Our target is an LptE family protein from Cytophagales, possibly a single domain of it. The site is mostly a surface of beta strands, bordered by loops and a bit of helix, and the binder is a 124-residue nanobody, numbered sequentially along its chain. Every structure and binding effect we discuss is a computational prediction, with no experimental measurement behind it.

The target sequence: MTINNFTLQTAGGPANLPLDLTERLKEYYQRYTNLKVIPSGGDLVLEGAIAGYDLVAVAPTATDQAGLNRLQITVQVRFTNNKDDTKSFEQPFSFYQDFPQNQTLSQNESRLVPKILDQIILDVFNKTAADW

The starting nanobody: QVQLVESVGGLVQPGDSLRLSCAASGPFFKINSTAWFRQVPGKEREFVSHINWVLVTKYADSVEGRFTISRDSAKRTVYLQMNTLAPEDTAAYYCAATLRKVESGTSLEEYDSWGQGTLVTVSS

Folding the sequences together gives this model.
Amino acid sequence: MTINNFTLQTAGGPANLPLDLTERLKEYYQRYTNLKVIPSGGDLVLEGAIAGYDLVAVAPTATDQAGLNRLQITVQVRFTNNKDDTKSFEQPFSFYQDFPQNQTLSQNESRLVPKILDQIILDVFNKTAADW
Amino acid sequence: QVQLVESVGGLVQPGDSLRLSCAASGPFFKINSTAWFRQVPGKEREFVSHINWVLVTKYADSVEGRFTISRDSAKRTVYLQMNTLAPEDTAAYYCAATLRKVESGTSLEEYDSWGQGTLVTVSS
């Protein structure tokens, strides 16, 4: 399996986000599969881009509760099975984390981004799992 | 090897719309970029539109705002929606693809695979 470096296709987010995602994906497949992760020439190829890094407001649920901000990350993923192209796909994967509206993104980003990436990695892994 | 088949073009009136499709066979999920070019007989082939696999698009100035390129990975097809057609849009339209990352995406030399071409005629 080859995992190519992910790219940045959005204006937002930490500059190291594509590299961090790439290395976390490599570690996950190495840890939880019998697949050999090799630099190039794998029969399975995983690659993609950070396509979205969005901050939106979430409406409050009660008058004495503060509303939430939602951080959403979207990753466009391509998975190529060189032995069976019917198992290849391209699709977006996204996840979010909420934080109180009385706090800034900068106060929460280092805590929330890893949680969002972990779920995206799990979702990508589960989508690809039919091939091994 | 990627093989490309364009849809049948057509004869239309000025102001009409037409959608072209480019169906890819072979390693679709290895395609980095797909583009449309067009050629009027006796002239050089010119850039129309480009899309890469992460859905970044580019248009020639003459078609921007009127034409829309899109990619449907489930159907392994790239589309060119042509709106507000004018007699100047009369040409043979060619789909092109490459497996390599492109620099501009606008140069003929960047593309390795080509369709047969399809004729679009806009009457006067």

At the outset, the binder's CDR1 loop makes backbone hydrogen bonds to the target's Arg78, while CDR2 rests on target residues including Glu47, Gly48, Ala49 and Gln76. From the binder's framework, Arg71 and Arg76 form salt bridges with the target's Glu90 and Asp85, respectively. In each round, a script mutates the best design so far, which we call the incumbent. Mutations always refer to the binder.

## Round 1

We begin with Trp53→Phe + Glu110→Asp. Trp53, in CDR2, lies against the target's Glu47, Gly48, Gln76 and Arg78, while Glu110, in CDR3, has no stable contact.

The variant is a much better predicted binder and becomes the incumbent. Phe53 keeps Glu47 and Arg78, and Asp110 stays off the interface. The binder's Asn32 gains a hydrogen bond to Arg78, and its Val54 reaches Gly48. The smaller ring may let neighbouring residues settle closer, though we cannot separate the two mutations.

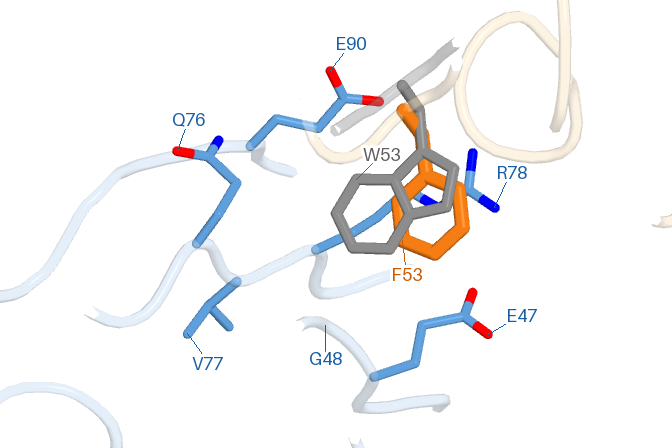
Trp53→Phe near the target's Glu47, Gly48, Gln76 and Arg78, with the old side chain gray, the new one orange and target residues blue. The close-ups each come from a single predicted structure, whose polar contacts are dashed; the text follows the consensus of the predictions, so the two can differ.

## Round 2

Next is Lys30→Asp + Thr57→Ile. Lys30, in CDR1, now only grazes the target's Arg78 and Asn82; Thr57, in CDR2, makes no lasting contact.

This is a poorer predicted binder, so the incumbent stays. Asp30 remains peripheral and Ile57 finds no partner. The binder's Phe29 picks up Asp85, but its Asn32 loses the hydrogen bond to Arg78, which may account for the decline.

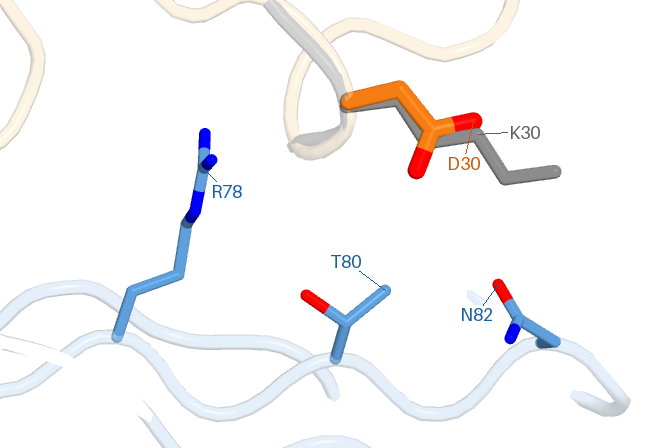
Lys30→Asp beside the target's Arg78, Thr80 and Asn82.

## Round 3

Now take Asn32→Tyr + Phe53→Trp + Val56→Thr + Val102→Thr. Asn32 and Phe53 both engage the target's Arg78, Phe53 also meets Glu47, and Val56 touches Gln9. Val102, in CDR3, has no regular partner.

We get a much poorer predicted binder, with no reliable docking arrangement. Two larger rings might crowd Arg78, but any of the mutations could contribute.

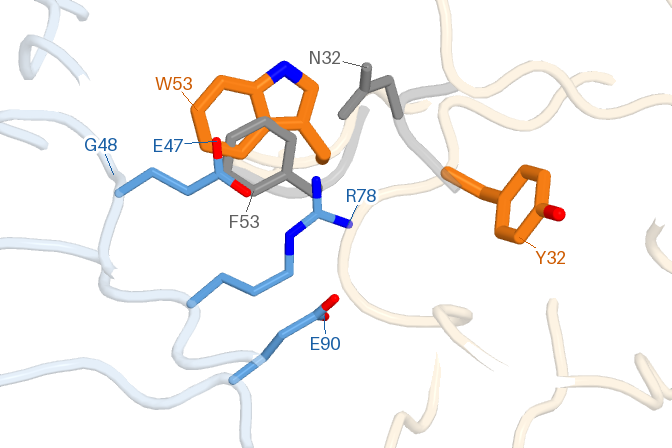
Phe53→Trp and Asn32→Tyr, overlaid on the incumbent's pose, near the target's Glu47, Gly48 and Arg78.

## Round 4

Here we have Phe29→Leu + Asn32→Glu + Phe53→Arg + Leu55→Met. Phe29 covers the target's Arg78, Ser88, Phe89 and Glu90. Asn32 and Phe53 also contact Arg78, and Leu55 leans on Gln76.

The result is a far poorer predicted binder whose position is uncertain. Losing both aromatic rings and putting a positive charge beside Arg78 are plausible causes.

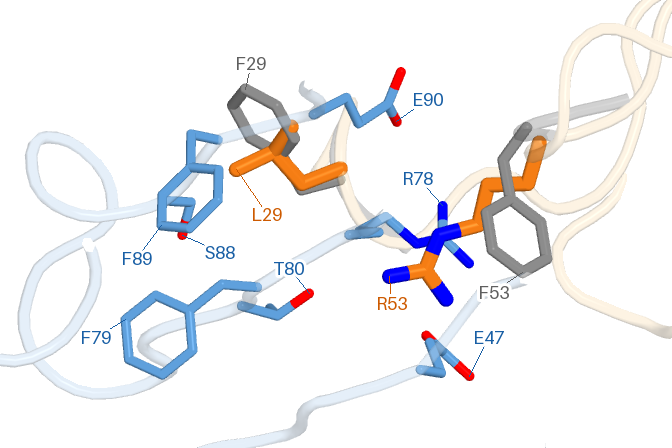
Phe29→Leu and Phe53→Arg, overlaid on the incumbent's pose, with the target's Glu47, Arg78, Phe89 and Glu90.

## Round 5

Phe29→Tyr + Ile31→Leu changes the CDR1 residues whose backbones hydrogen-bond to the target's Arg78. The Phe29 ring also lies along Ser88, Phe89 and Glu90.

These mutations give a poorer predicted binder. Both backbone bonds survive, Tyr29 adds one to Thr80, and the binder's Ser73 bonds to Glu90. The ring no longer rests on Arg78, perhaps a costly loss, but the contacts offer no clear explanation.

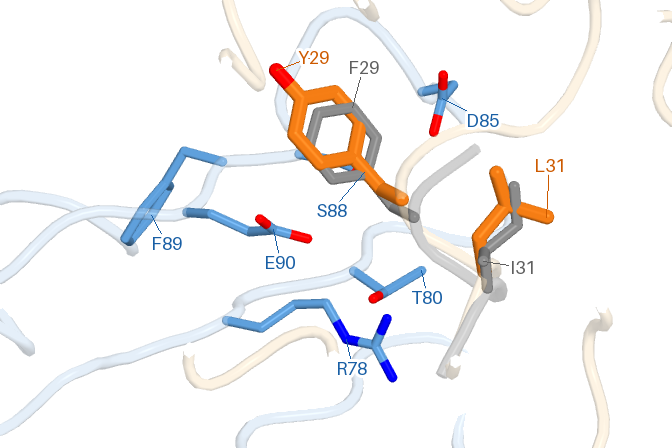
Phe29→Tyr and Ile31→Leu with the target's Arg78, Thr80, Ser88, Phe89 and Glu90.

## Round 6

Consider Phe29→Ser + Val56→Thr. Phe29 spans the target's Arg78 and Ser88 through Glu90, and Val56 sits against Gln9.

The variant is a much poorer predicted binder and cannot be placed with confidence. Both mutations make a nonpolar contact residue polar, and serine removes an entire ring, so lost packing is a reasonable guess.

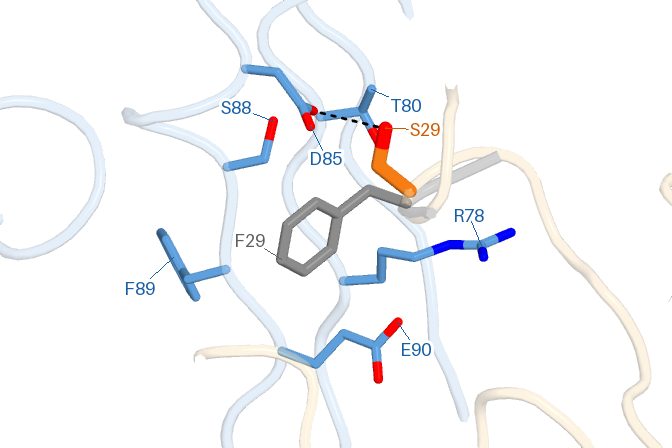
Phe29→Ser near the target's Arg78, Ser88, Phe89 and Glu90.

## Round 7

We turn to Val54→Phe + Val56→Ser, both in CDR2. Val54 fits against the target's Gly48, Ala49 and Gln76, with Val56 on Gln9.

Out comes a far poorer predicted binder, lacking a dependable pose. Glycine and alanine present a surface close to the backbone, which may suit a compact valine more than a ring. Ser56 could also be responsible.

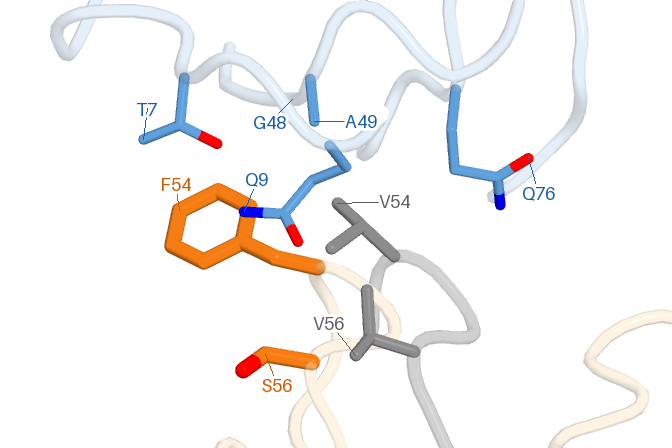
Val54→Phe and Val56→Ser with the target's Gln9, Gly48, Ala49 and Gln76.

## Round 8

The mutations are Phe53→Leu + Val54→Leu. Phe53 contacts the target's Glu47 and Arg78, and Val54 the adjacent Gly48, Ala49 and Gln76.

This too is a much poorer predicted binder, with no settled placement. Both residues remain hydrophobic, suggesting that shape matters: leucine lacks the flat face of phenylalanine and reaches farther than valine.

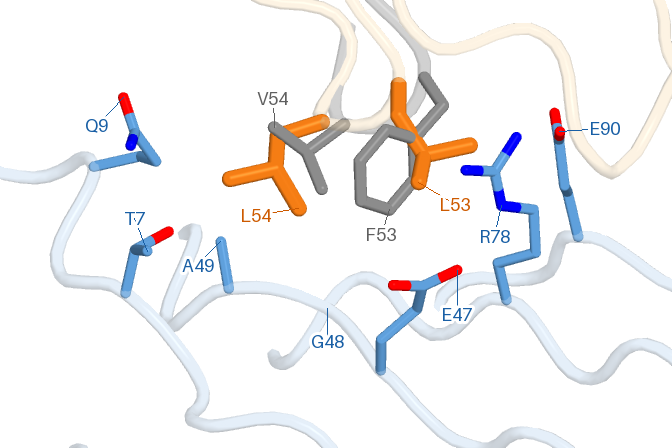
Val54→Leu and Phe53→Leu, overlaid on the incumbent's pose, near the target's Glu47, Gly48, Ala49 and Arg78.

## Round 9

Back in CDR1, we have Phe29→Ser + Lys30→Arg. Phe29 lies across the target's Arg78, Ser88, Phe89 and Glu90, while Lys30 brushes Arg78 and Asn82.

The pair yields a poorer predicted binder, though it keeps a defined pose. Ser29 retains the backbone bond to Arg78 and hydrogen-bonds to Asp85, and Arg30 bonds to Asn82. These polar contacts apparently cannot replace the ring's packing.

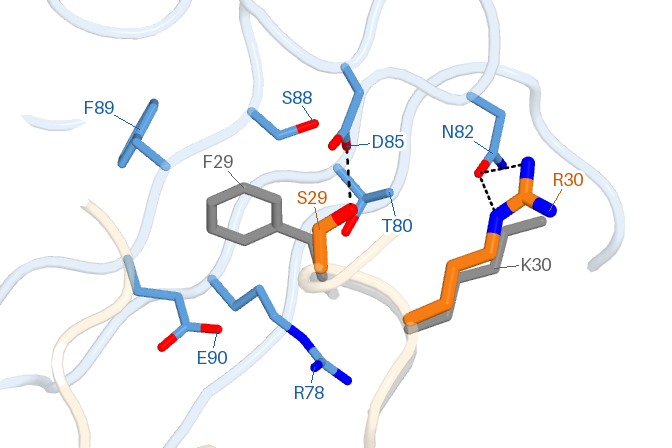
Phe29→Ser and Lys30→Arg with the target's Arg78, Asn82, Asp85 and Phe89.

## Round 10

Now comes Thr34→Val + Leu55→Tyr. Thr34, in CDR1, has no stable contact, and Leu55, in CDR2, rests on the target's Gln76.

We obtain a better predicted binder, our new incumbent. Tyr55 keeps Gln76 and extends to Glu90, both packing against it and hydrogen-bonding to it. A ring tipped with a hydroxyl suits an acidic neighbour, making this the likelier cause, although Val34, still off the interface, might help indirectly.

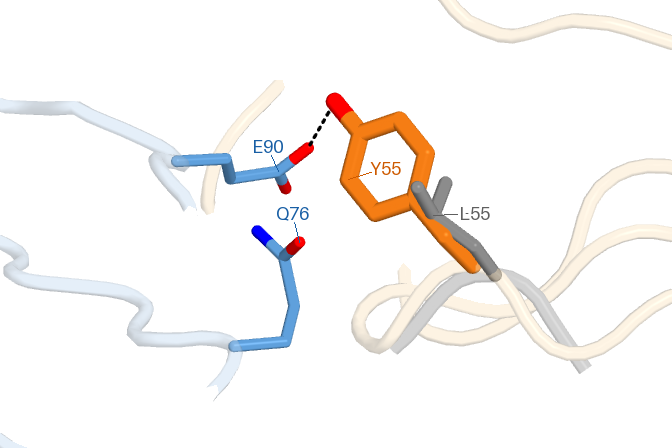
Leu55→Tyr beside the target's Gln76 and Glu90.

## Round 11

This round combines Lys30→Asp + Leu99→Ile + Glu103→Gly + Ser104→Asp. Lys30 skims the target's Arg78 and Asn82; the others, all in CDR3, have no persistent contacts.

The combination is a better predicted binder, and all four mutations are carried forward. None makes a substantial contact itself. However, the binder's Arg100 now forms a salt bridge with Glu47, despite approaching the positive Arg78, and its Phe29 reaches Asp85. CDR3 may have shifted. Asp30 also appeared in round 2, with the opposite outcome, so its own effect is unresolved.

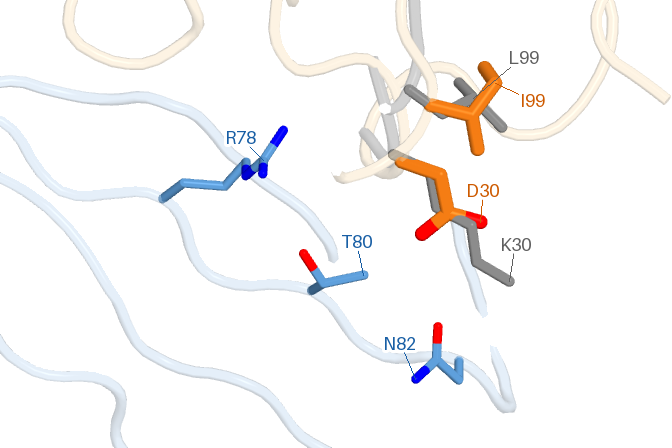
Lys30→Asp and Leu99→Ile, shown with the target's Arg78, Thr80 and Asn82.

## Round 12

Gly26→Asp + Phe28→Pro alters the start of CDR1, where Gly26 lightly touches the target's Asp85 and Phe28 its Glu90.

The variant is a far poorer predicted binder, and its docking is uncertain. Replacing glycine and introducing proline both restrict the backbone, possibly displacing the binder's Phe29. Asp26 might also repel Asp85.

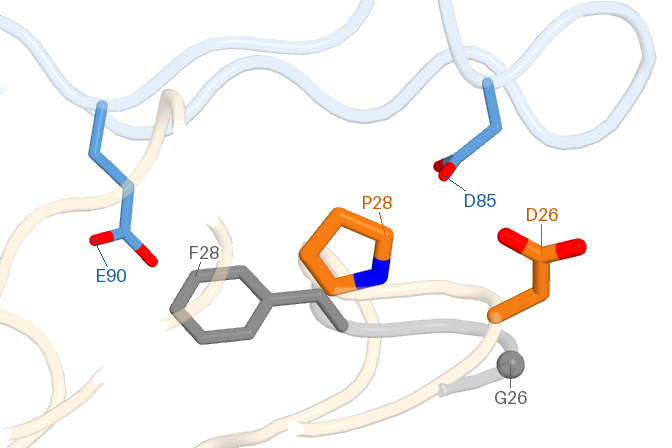
Phe28→Pro and Gly26→Asp, overlaid on the incumbent's pose, near the target's Asp85 and Glu90.

## Round 13

Next we examine Phe53→Gln + Val54→Tyr. Phe53 sits on the target's Glu47 and Arg78, and Val54 on Gly48, Ala49 and Gln76.

A much poorer predicted binder results, without a trustworthy pose. As in rounds 7 and 8, position 54 has grown and may no longer fit, although losing the ring at 53 could matter as much.

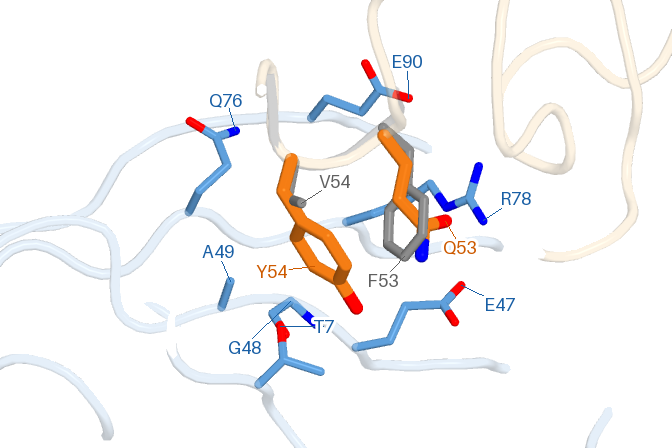
Phe53→Gln and Val54→Tyr, overlaid on the incumbent's pose, with the target's Glu47, Gly48, Ala49, Gln76 and Arg78.

## Round 14

Take Phe29→Ser + Phe53→Trp. Phe29 now contacts the target's Arg78, Thr80, Asp85 and Ser88 through Glu90, while Phe53 meets Glu47 and Arg78.

This is a much poorer predicted binder, and no convincing pose emerges. Stripping one ring from Arg78 while enlarging the other probably disturbs the centre of the interface.

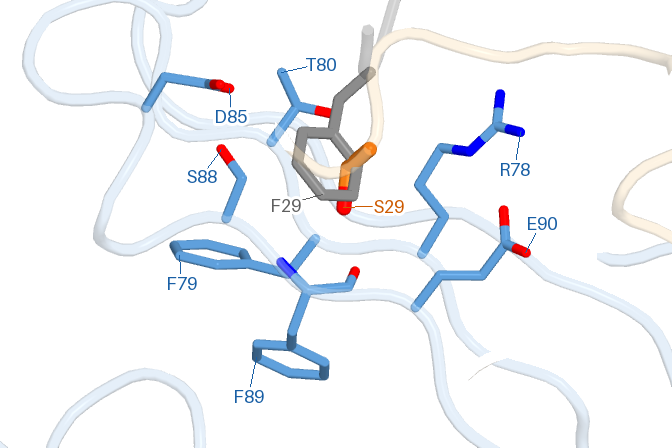
Phe29→Ser near the target's Arg78, Thr80, Asp85 and Phe89.

## Round 15

The set here is Phe53→Trp + Tyr55→Leu + Val102→Thr + Asp110→Glu. Phe53 touches the target's Glu47 and Arg78, and Tyr55 engages Gln76 and Glu90. Neither CDR3 residue has a steady partner.

Together they make a far poorer predicted binder. Trp53 spreads onto Gly48, Gln76, Val77 and Glu90, and the binder's Lys101 pairs with Glu47. But Leu55 loses touch with the target, and the binder's Phe29, Asn32 and Val54 let go of Asp85, Arg78 and Gly48, respectively. The larger ring may gain contacts at its neighbours' expense.

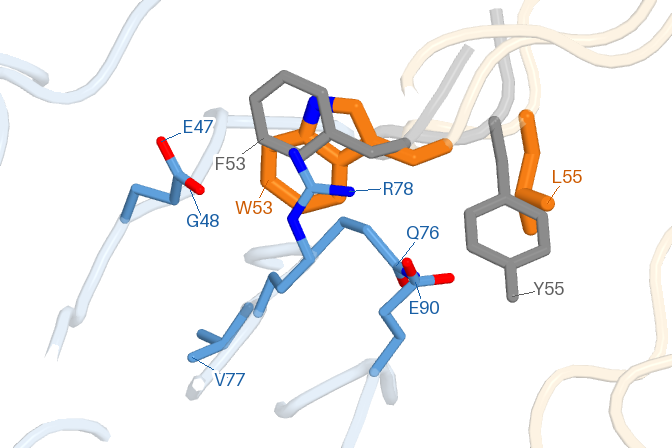
Phe53→Trp and Tyr55→Leu with the target's Glu47, Gln76, Arg78 and Glu90.

## Round 16

We move to Phe29→His + Val56→Gln. Phe29 covers the target's patch from Arg78 and Thr80 across to Glu90, and Val56 contacts Gln9.

The variant proves a much poorer predicted binder. Yet His29 keeps most of the packing, giving up Thr80 and hydrogen-bonding to Asp85. Gln56 stays on Gln9, which the binder's Val54 now also engages. The contacts explain little, though burying more polar side chains may carry a cost.

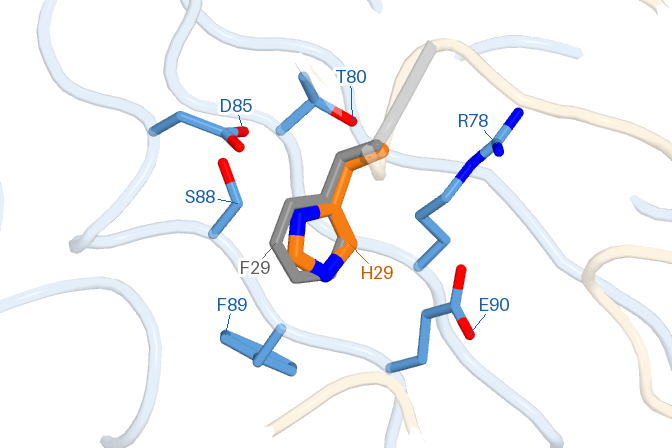
Phe29→His with the target's Arg78, Thr80, Asp85, Phe89 and Glu90.

## Round 17

Asp30→Lys + Tyr55→Leu restores two starting residues. Asp30 sits at the fringe of the target's Arg78 and Asn82, while Tyr55 rests on Gln76 and hydrogen-bonds to Glu90.

The reversal gives a poorer predicted binder. Lys30 stays peripheral, and Leu55 keeps only Gln76. The binder's Arg100 also loses its salt bridge to Glu47 and a hydrogen bond to Thr80. Either these losses or that of Glu90 could explain the decline.

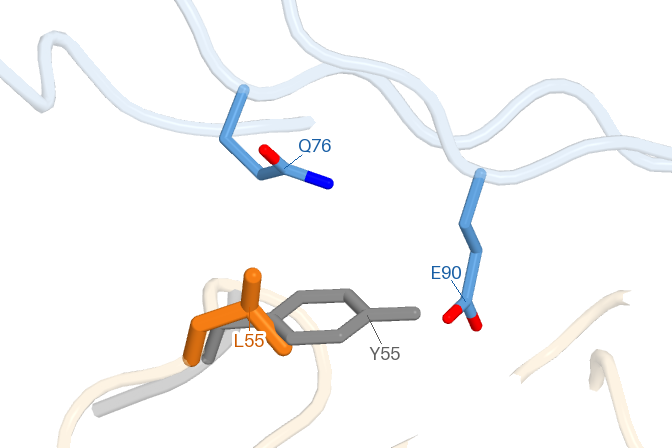
Tyr55→Leu beside the target's Gln76 and Glu90.

## Round 18

Here the mutations are Asp30→Arg + Phe53→Trp. Asp30 grazes the target's Arg78 and Asn82, and Phe53 lies on Glu47 and Arg78.

We get a far poorer predicted binder. Arg30 just brushes Arg78, and Trp53 adds Gly48. The binder's Val54 trades Gly48 for Gln9, Phe29 leaves Asp85, and Arg100 loses its salt bridge. Every return to tryptophan has fared badly, suggesting crowding, though it never came alone and Arg30 adds a like charge near Arg78.

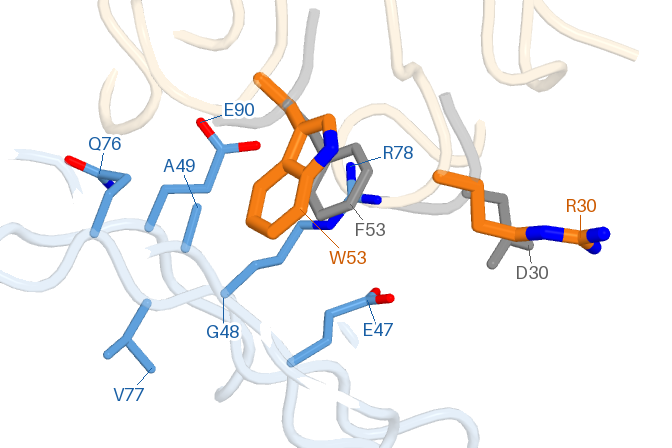
Phe53→Trp and Asp30→Arg with the target's Glu47, Gly48 and Arg78.

## The resulting design

The best design is the incumbent from round 11, a much better predicted binder than the start, with a confidently modelled interface. It carries Lys30→Asp + Thr34→Val + Trp53→Phe + Leu55→Tyr + Leu99→Ile + Glu103→Gly + Ser104→Asp + Glu110→Asp.

Its sequence: QVQLVESVGGLVQPGDSLRLSCAASGPFFDINSVAWFRQVPGKEREFVSHINFVYVTKYADSVEGRFTISRDSAKRTVYLQMNTLAPEDTAAYYCAATIRKVGDGTSLEDYDSWGQGTLVTVSS

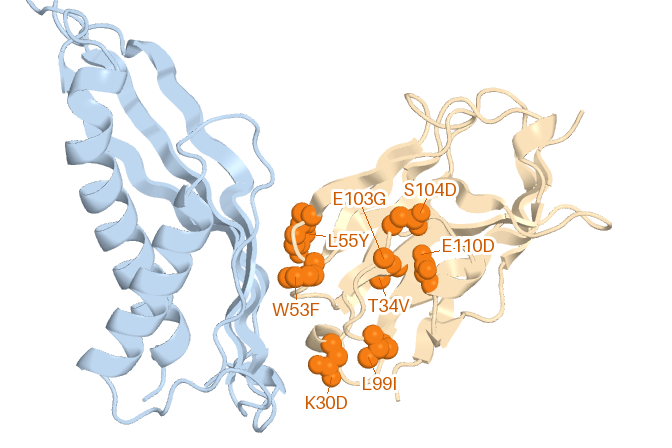
The whole final complex, with the target pale blue, the binder pale orange and side chains that differ from the start as orange spheres.

So what does this target want? Because mutations always came in groups, our preferences for single positions are inferences. The predictions favor building around the target's Arg78, with phenylalanines at binder positions 29 and 53 against it, backbone hydrogen bonds from 29 and 31, and a hydrogen bond from Asn32. In CDR2 they favor a compact valine at 54 over Gly48 and Ala49, tyrosine at 55 reaching Glu90, and valine at 56 on Gln9. The binder's Arg71, Arg76 and Arg100, never mutated here, supply salt bridges to the target's Glu90, Asp85 and Glu47, respectively.

The predictions argue against replacing either phenylalanine, even with another ring, and against enlarging 54, making 56 polar or constraining the start of CDR1. Above all, they favor a close fit among neighbouring residues over extra contacts from any one side chain.